The starting design is an 83-residue minibinder that lays its first and third helices against a largely helical face of a tetratricopeptide repeat protein from Rhodobacterales.

The target sequence, which may be a single domain of that protein, is: MVSLIVAAFIYIPKYLDEEQRARDNSKGCKQYREFLQTAENWNKLGDTDQAKGVYNIAIDLFRKGKCTRIH

The starting binder sequence is: SRRIEIIRELLRNILRYIIIILFSEDISPITRRAIYIRIKALIERVERELRELEERGEGPEESSLLRENLSSLIRLVDILFDN

Folding the sequences together gives this model.
Amino acid sequence: MVSLIVAAFIYIPKYLDEEQRARDNSKGCKQYREFLQTAENWNKLGDTDQAKGVYNIAIDLFRKGKCTRIH
Amino acid sequence: SRRIEIIRELLRNILRYIIIILFSEDISPITRRAIYIRIKALIERVERELRELEERGEGPEESSLLRENLSSLIRLVDILFDN
Repeated sequence: MVSLIVAAFIYIPKYLDEEQRARDNSKGCKQYREFLQTAENWNKLGDTDQAKGVYNIAIDLFRKGKCTRIH
Repeated sequence: SRRIEIIRELLRNILRYIIIILFSEDISPITRRAIYIRIKALIERVERELRELEERGEGPEESSLLRENLSSLIRLVDILFDN
């Protein structure tokens, strides 16, 4: 019982971290990050309404890609 | 600049079509192809206007941001329409 608990403390966090990295490197999650930059570019252009629309696209990409890292 | 505003409006129209593709439930194949053709025509117009803006050197910061945004849109369109 103790050995299983120690193994769980070592291996479960490592497995979860590897799974998170794989999801965040997917094409959909890379596009999510691109569209975050696109939204910021619209903010720099002074078009905050358009930036909000692009953020909604980015959120959809995040959800569909099952991404874990928020930027 | 008037050219920058034209480019902004063209990009807004492309994004409206992308939103329709992403968030609408039942788009017929005929309608989907019509939207794709329209998006491609709008992209061609943006590229023409953006090249003119870049050649004139007008608003280099704005043109760089607009070019970046266009590149990201083209990549998304390619994926959405399986190119």

On binder helix 1, Arg8 and Leu11 rest against target Trp42, Arg12 forms a salt bridge with target Asp47, and Leu15, Ile19, Leu22 and Phe23 follow a strip of target residues comprising Gln50, Val54, Ile57 and Asp60. On helix 3, Glu62, Leu65 and Leu66 gather around target Leu45, while Glu68 and Asn69 hydrogen-bond to target Asn41. Further along, Leu73 and Leu76 meet target Phe35, Arg75 pairs with target Glu34, and Ile79 reaches target Lys27 and Gln31.

All structures and outcomes here are computed by structure prediction rather than measured. Each variant is built on the running best, initially the starting design, and its changes are kept only if it improves on that design.

Under the Arg12Tyr/Leu76Arg variant, interaction with the target is predicted to be strongly disfavoured. No reliable pose emerges, so only the earlier contacts can guide interpretation. Tyrosine cannot reproduce the salt bridge to target Asp47, and arginine brings a charge to where leucine lay against target Phe35. Either change could account for the loss.

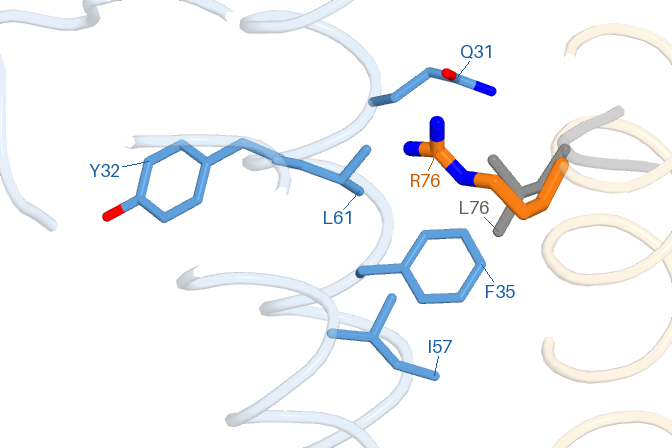
Leu76Arg laid onto the earlier pose near target Phe35, Ile57 and Leu61, with the old side chain gray, the new one orange and target residues blue. In every panel, a dashed line is a polar contact in that particular model; the text follows the consensus of the predictions, so the two can differ.

The Phe23Gln/Arg75Lys variant's modelled binding parallels the running best. Lysine preserves the salt bridge to target Glu34, and binder Ser72 gains contacts with target Glu34 and Phe35. Glutamine gives up the contact that Phe23 made with target Asp60, which suggests that the ring is dispensable or that the gains offset its loss.

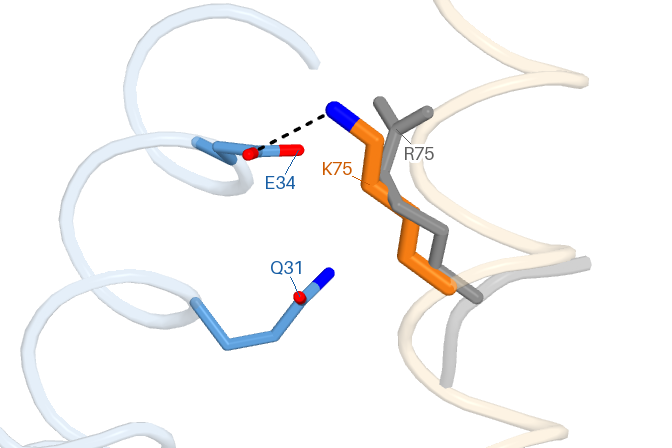
Arg75Lys beside target Gln31 and Glu34.

Arg8Gln/Arg12Lys is expected to make the binder looser than the running best, and its placement becomes uncertain. Glutamine offers target Trp42 a shorter, uncharged side chain. Lysine keeps the charge facing target Asp47 but lacks arginine's flat guanidinium group, which can donate paired hydrogen bonds, so both contacts may suffer.

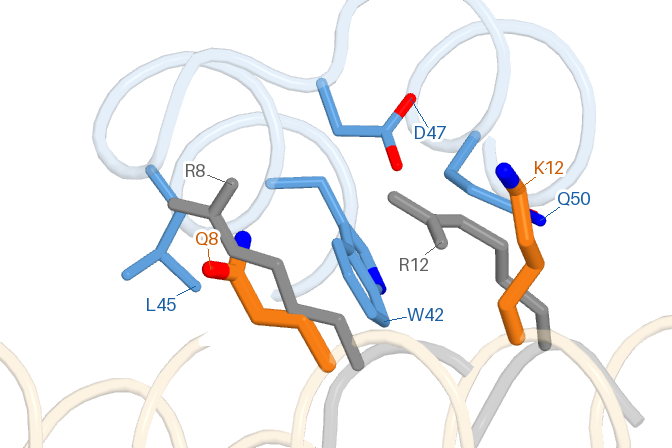
Arg8Gln/Arg12Lys with target Trp42, Asp47 and Gln50.

The Ile18Ala/Phe23Ala variant shows reduced binding in the prediction, with no dependable pose. Binder Ile18 only grazed target Ile57, while Phe23 lay against target Asp60. Since the ring was removed earlier without net cost, the fault may lie in shortening Ile18, or in stripping two large side chains from one helix.

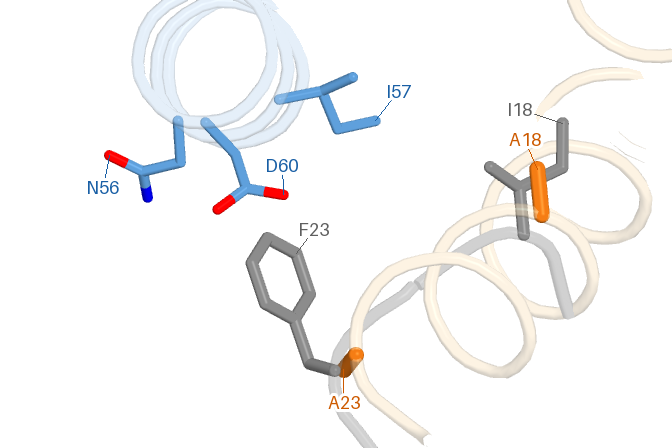
Ile18Ala/Phe23Ala near target Asn56, Ile57 and Asp60.

By computation, Glu62Gly/Leu66Asn appears to compromise binding severely. Both original residues touched target Leu45, and the variant cannot be placed with confidence. Glycine has no side chain, asparagine is polar, and neither favours a helix, so the pair probably uncovers the leucine and may also unsettle binder helix 3.

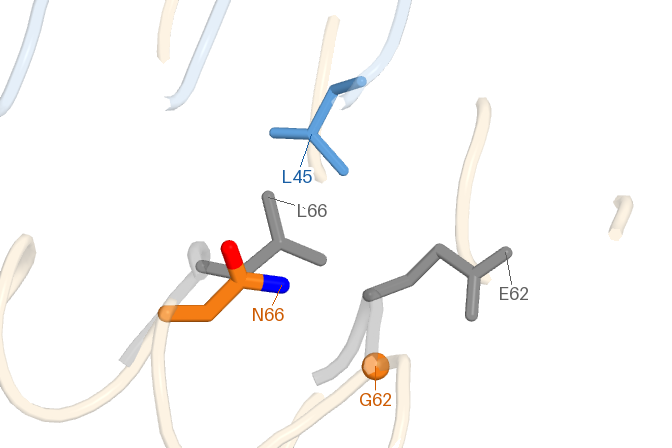
Glu62Gly/Leu66Asn laid onto the earlier pose beside target Leu45.

With Arg8Lys/Leu66Glu, the modelled interaction is heavily disfavoured, and no clear arrangement results. Lysine retains the positive charge beside target Trp42, though with a different shape. Glutamate would press a carboxylate against target Leu45, and removing water from a charge that has no partner is a plausible cost.

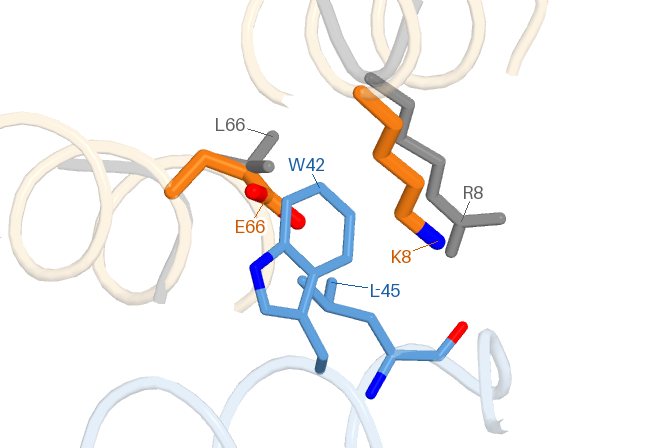
Arg8Lys/Leu66Glu superimposed on the earlier pose, with target Trp42 and Leu45.

The Arg8Gln/Arg12Gln variant's predicted binding underperforms the running best. Its pose is unresolved, but neutral glutamine cannot form the salt bridge to target Asp47. Arg8Gln has now fared poorly whether or not position 12 stays positive, hinting that charge at 12 is not enough to secure this end of the helix.

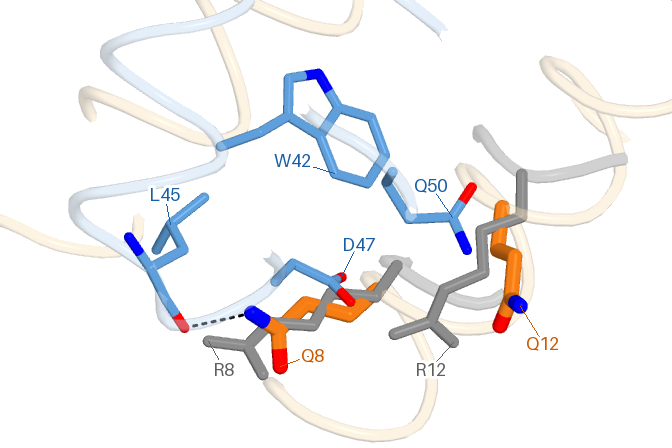
Arg8Gln/Arg12Gln near target Trp42, Asp47 and Gln50.

Glu62His/Leu76Arg is predicted to give a much looser binder, again without a trustworthy pose. The changes alter the residues facing target Leu45 and Phe35, respectively. Both variants carrying Leu76Arg fall steeply, consistent with a need for nonpolar contact at target Phe35, although neither tests that change alone.

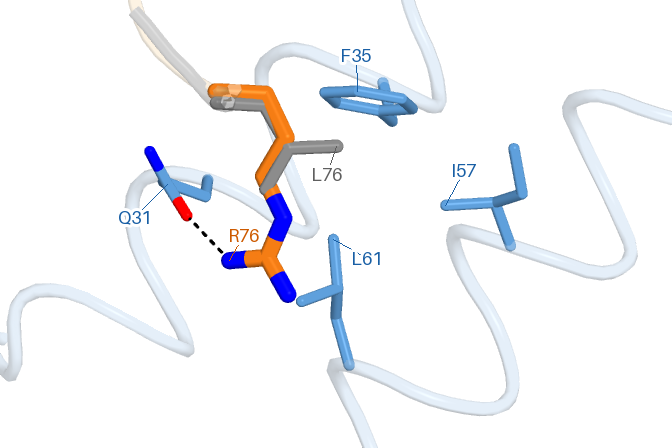
Leu76Arg among target Gln31, Phe35, Ile57 and Leu61.

The Arg8Met/Asn69Gly variant shows greatly reduced computed binding and has no settled position on the target. Binder Asn69 both touched target Thr38 and hydrogen-bonded to target Asn41, roles that glycine has no side chain to fill. Methionine keeps some length beside target Trp42 but drops the charge, which may add to the loss.

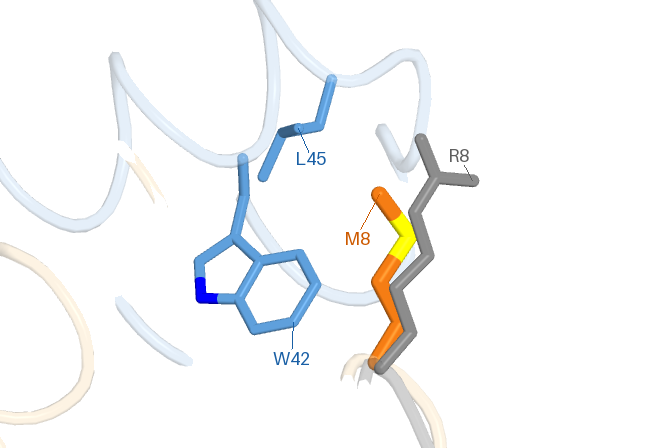
Arg8Met laid onto the earlier pose near target Trp42 and Leu45.

In the model, Asn69Gln/Ile79Lys appears to weaken binding, leaving the new contacts undetermined. Glutamine's extra methylene may carry its amide past the position suited to target Asn41. Lysine, meanwhile, would place a positive charge near target Lys27, where isoleucine made an uncharged contact.

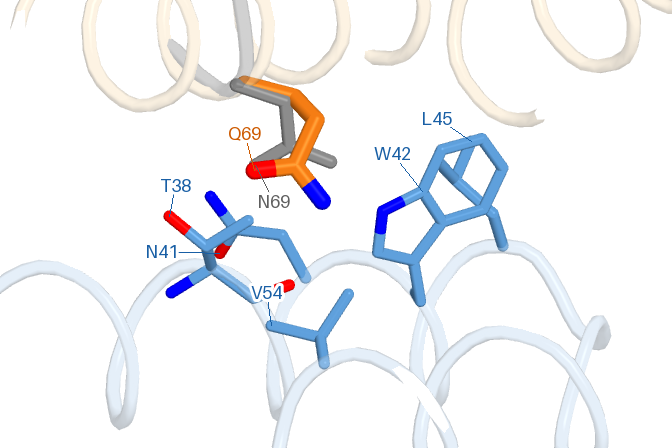
Asn69Gln superimposed on the earlier pose, with target Thr38, Asn41 and Trp42.

Under Arg8Gly/Ile18Arg, association is expected to be strongly disfavoured, and the complex is poorly defined. Glycine removes the side chain that covered target Trp42 and may loosen binder helix 1. Arginine replaces a hydrophobic residue that scarcely reached target Ile57, so any harm from it could also arise within the binder's own fold.

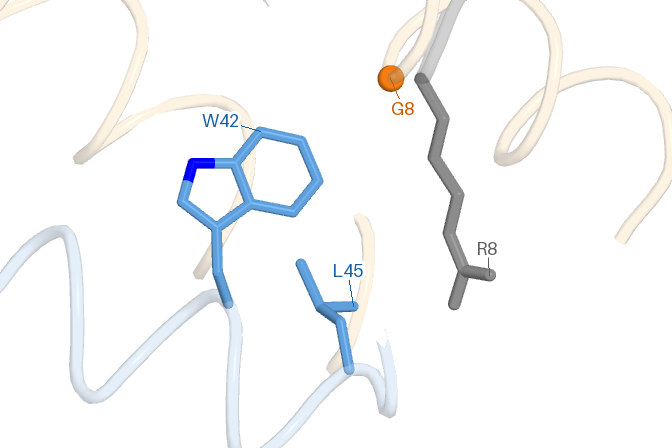
Arg8Gly beside target Trp42 and Leu45.

The Arg75Asn/Ile79Leu variant's computed binding roughly matches the running best. A hydrogen bond to target Glu34 replaces the salt bridge, leucine keeps the contact with target Lys27 but not Gln31, and binder Ser72 settles against target Phe35. A neutral polar partner for the glutamate thus seems adequate in this setting.

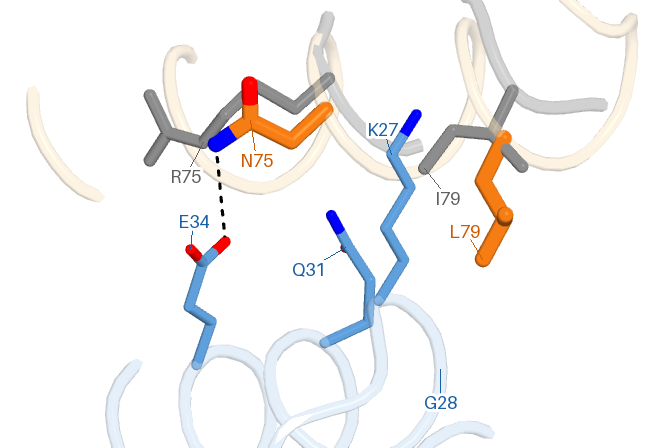
Arg75Asn/Ile79Leu with target Lys27, Gln31 and Glu34.

Ile6Arg/Ser72Ala is predicted to make the binder much tighter, and this variant replaces the starting design as the running best. Serine only brushed target Glu34, Phe35 and Thr38, whereas alanine sits against the Phe35 ring. A small, nonpolar, helix-favouring residue plausibly lets the surfaces meet closely. Binder position 6 has no persistent target contact before or after, but an indirect contribution cannot be excluded.

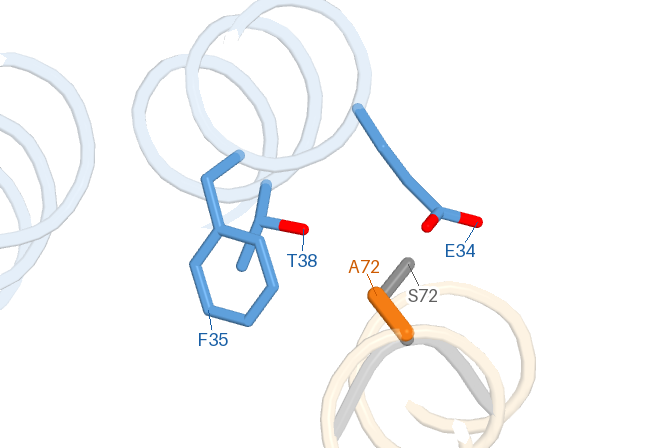
Ser72Ala facing target Glu34, Phe35 and Thr38.

The Leu11Met/Arg75Glu variant shows reduced binding in the model. Methionine meets target Trp42 as leucine did, but glutamate turns the salt bridge with target Glu34 into a close approach of two negative charges. Repulsion is the likelier explanation, given that variants with lysine or asparagine at binder position 75 were tolerated.

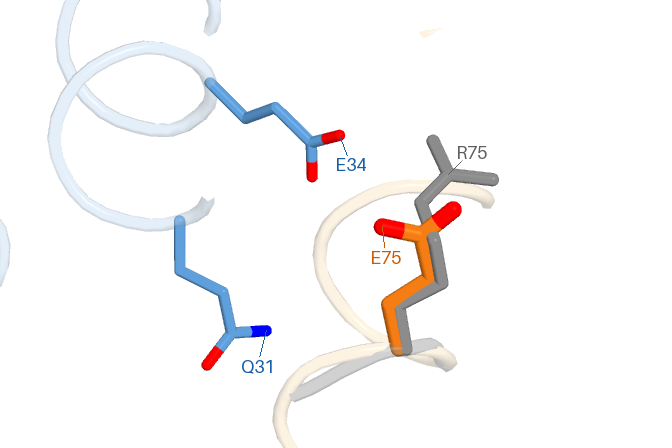
Arg75Glu beside target Gln31 and Glu34.

According to the prediction, Leu22Val/Glu68Gln appears to boost binding, and both changes are carried forward. Binder residue 22 shifts its contact from target Ile57 to Asp60, while neighbouring Phe23 picks up target Asn56 and Ile57. Glutamine keeps the hydrogen bond to target Asn41 without carrying a charge. Elsewhere, binder Asn69 trades target Thr38 for Trp42, and binder Arg8 leaves that ring. The gain may reflect this repacking, the removal of a charge, or both.

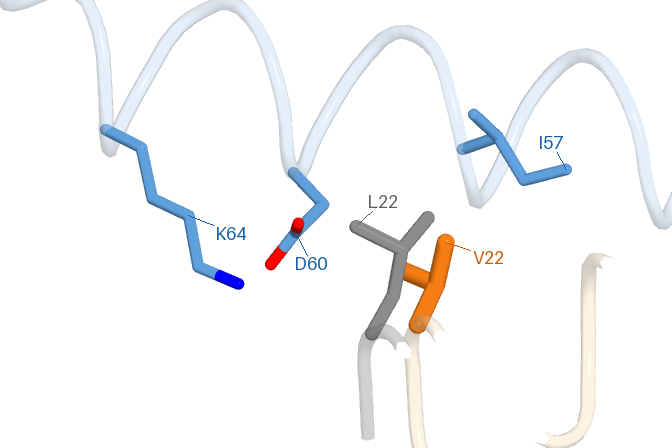
Leu22Val near target Ile57, Asp60 and Lys64.

Under the Leu73Tyr/Asn83Asp variant, the computed interaction is favoured, making it the running best. Leucine touched target Phe35 and Trp42. Tyrosine retains Phe35, reaches target Val54 and hydrogen-bonds to target Trp42 and Gln50, so a ring tipped with a hydroxyl seems well matched to this partly polar surface. Binder helix 1 also adjusts: Arg8 returns to target Trp42, Arg12 gains a backbone hydrogen bond with target Gln50, and some other contacts lapse. Binder residue 83 lies in a loop with no lasting target contact, though its share is not tested separately.

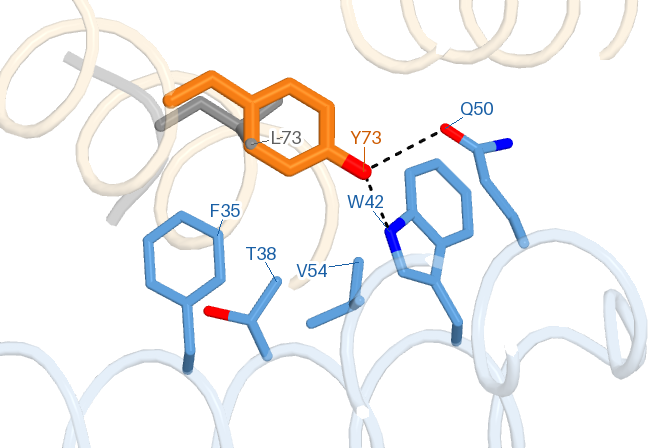
Leu73Tyr among target Phe35, Trp42, Gln50 and Val54.

The Leu65Pro/Ile79Ala variant's predicted binding is level with the running best, and it is not kept. Proline still meets target Asn41 and Leu45 but loses Lys44, and alanine only skims target Lys27 and Gln31. New backbone hydrogen bonds, linking binder Arg8 to target Leu45 and binder Arg75 to target Gln31, may compensate. The contacts do not explain why proline, usually disruptive in a helix, is tolerated.

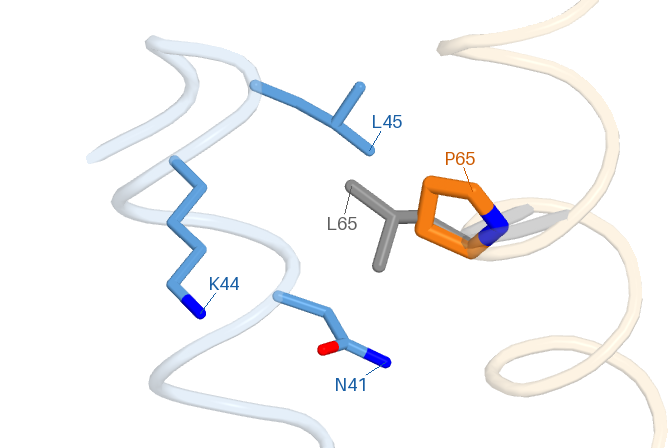
Leu65Pro beside target Asn41, Lys44 and Leu45.

Leu15His/Glu62Leu is expected to loosen binding relative to the running best. Histidine keeps leucine's contacts with target Gln50, Gly53 and Val54 and even adds a hydrogen bond to Gln50, but binder Leu62 hardly reaches target Leu45. Binder Arg8 and Leu66 both withdraw from target Trp42, and Arg12 loses its backbone hydrogen bond. The added polar contact apparently fails to repay the poorer packing elsewhere.

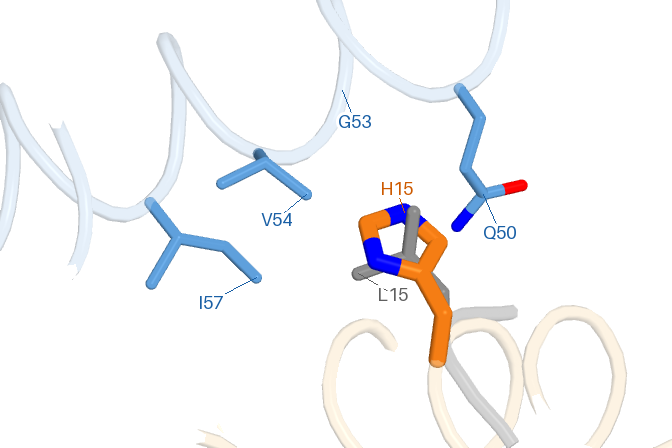
Leu15His with target Gln50, Gly53 and Val54.

The Asn69Asp/Leu76Glu variant shows sharply reduced predicted binding and yields no credible pose. Binder Asn69 lay among target Thr38, Asn41 and Trp42, and aspartate, though similar in shape, is charged and lacks the amide's hydrogen-bond donor. Glutamate would set another charge against target Phe35. Burying either carboxylate is probably costly.

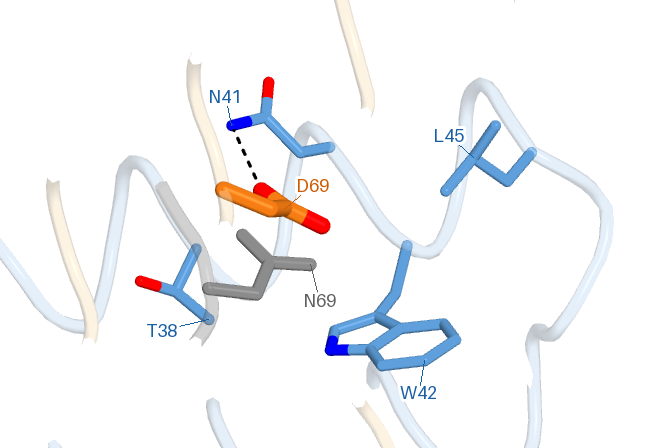
Asn69Asp among target Thr38, Asn41 and Trp42.

The best design overall is Ile6Arg/Leu22Val/Glu68Gln/Ser72Ala/Leu73Tyr/Asn83Asp, which has a confidently modelled interface and is predicted to bind far better than the starting design.

Its sequence is: SRRIERIRELLRNILRYIIIIVFSEDISPITRRAIYIRIKALIERVERELRELEERGEGPEESSLLRQNLSAYIRLVDILFDD

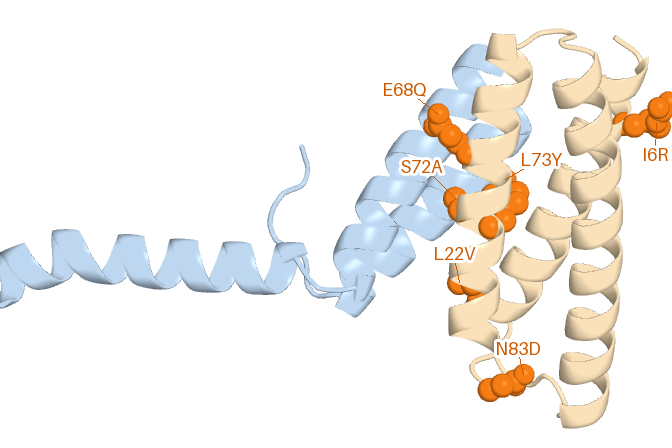
The final complex, with the target pale blue, the binder pale orange and side chains that differ from the start as orange spheres.

Taken together, the predictions favour a binder that covers target Phe35, Trp42 and Leu45 closely and supplies partners for the polar groups around them. Because the changes came in pairs, each positional preference remains an inference. On binder helix 3, the favoured arrangement surrounds target Phe35 with a small alanine at 72, a hydrogen-bonding tyrosine at 73 and a leucine at 76. It keeps Leu66 and Glu62 against target Leu45 and offers the neutral amides Gln68 and Asn69 to target Asn41. On binder helix 1, it retains arginines at 8 and 12 near target Trp42 and Asp47, with nonpolar residues at 11, 15, 19 and 22.

Binder positions 23, 65 and 79 seem more permissive, and 75 accepts a positive or neutral polar partner for target Glu34. The predictions argue against a charge at binder positions 66, 69 or 76, an acid at 75, glycine at contact positions in the helices, and replacement of the arginines at 8 and 12.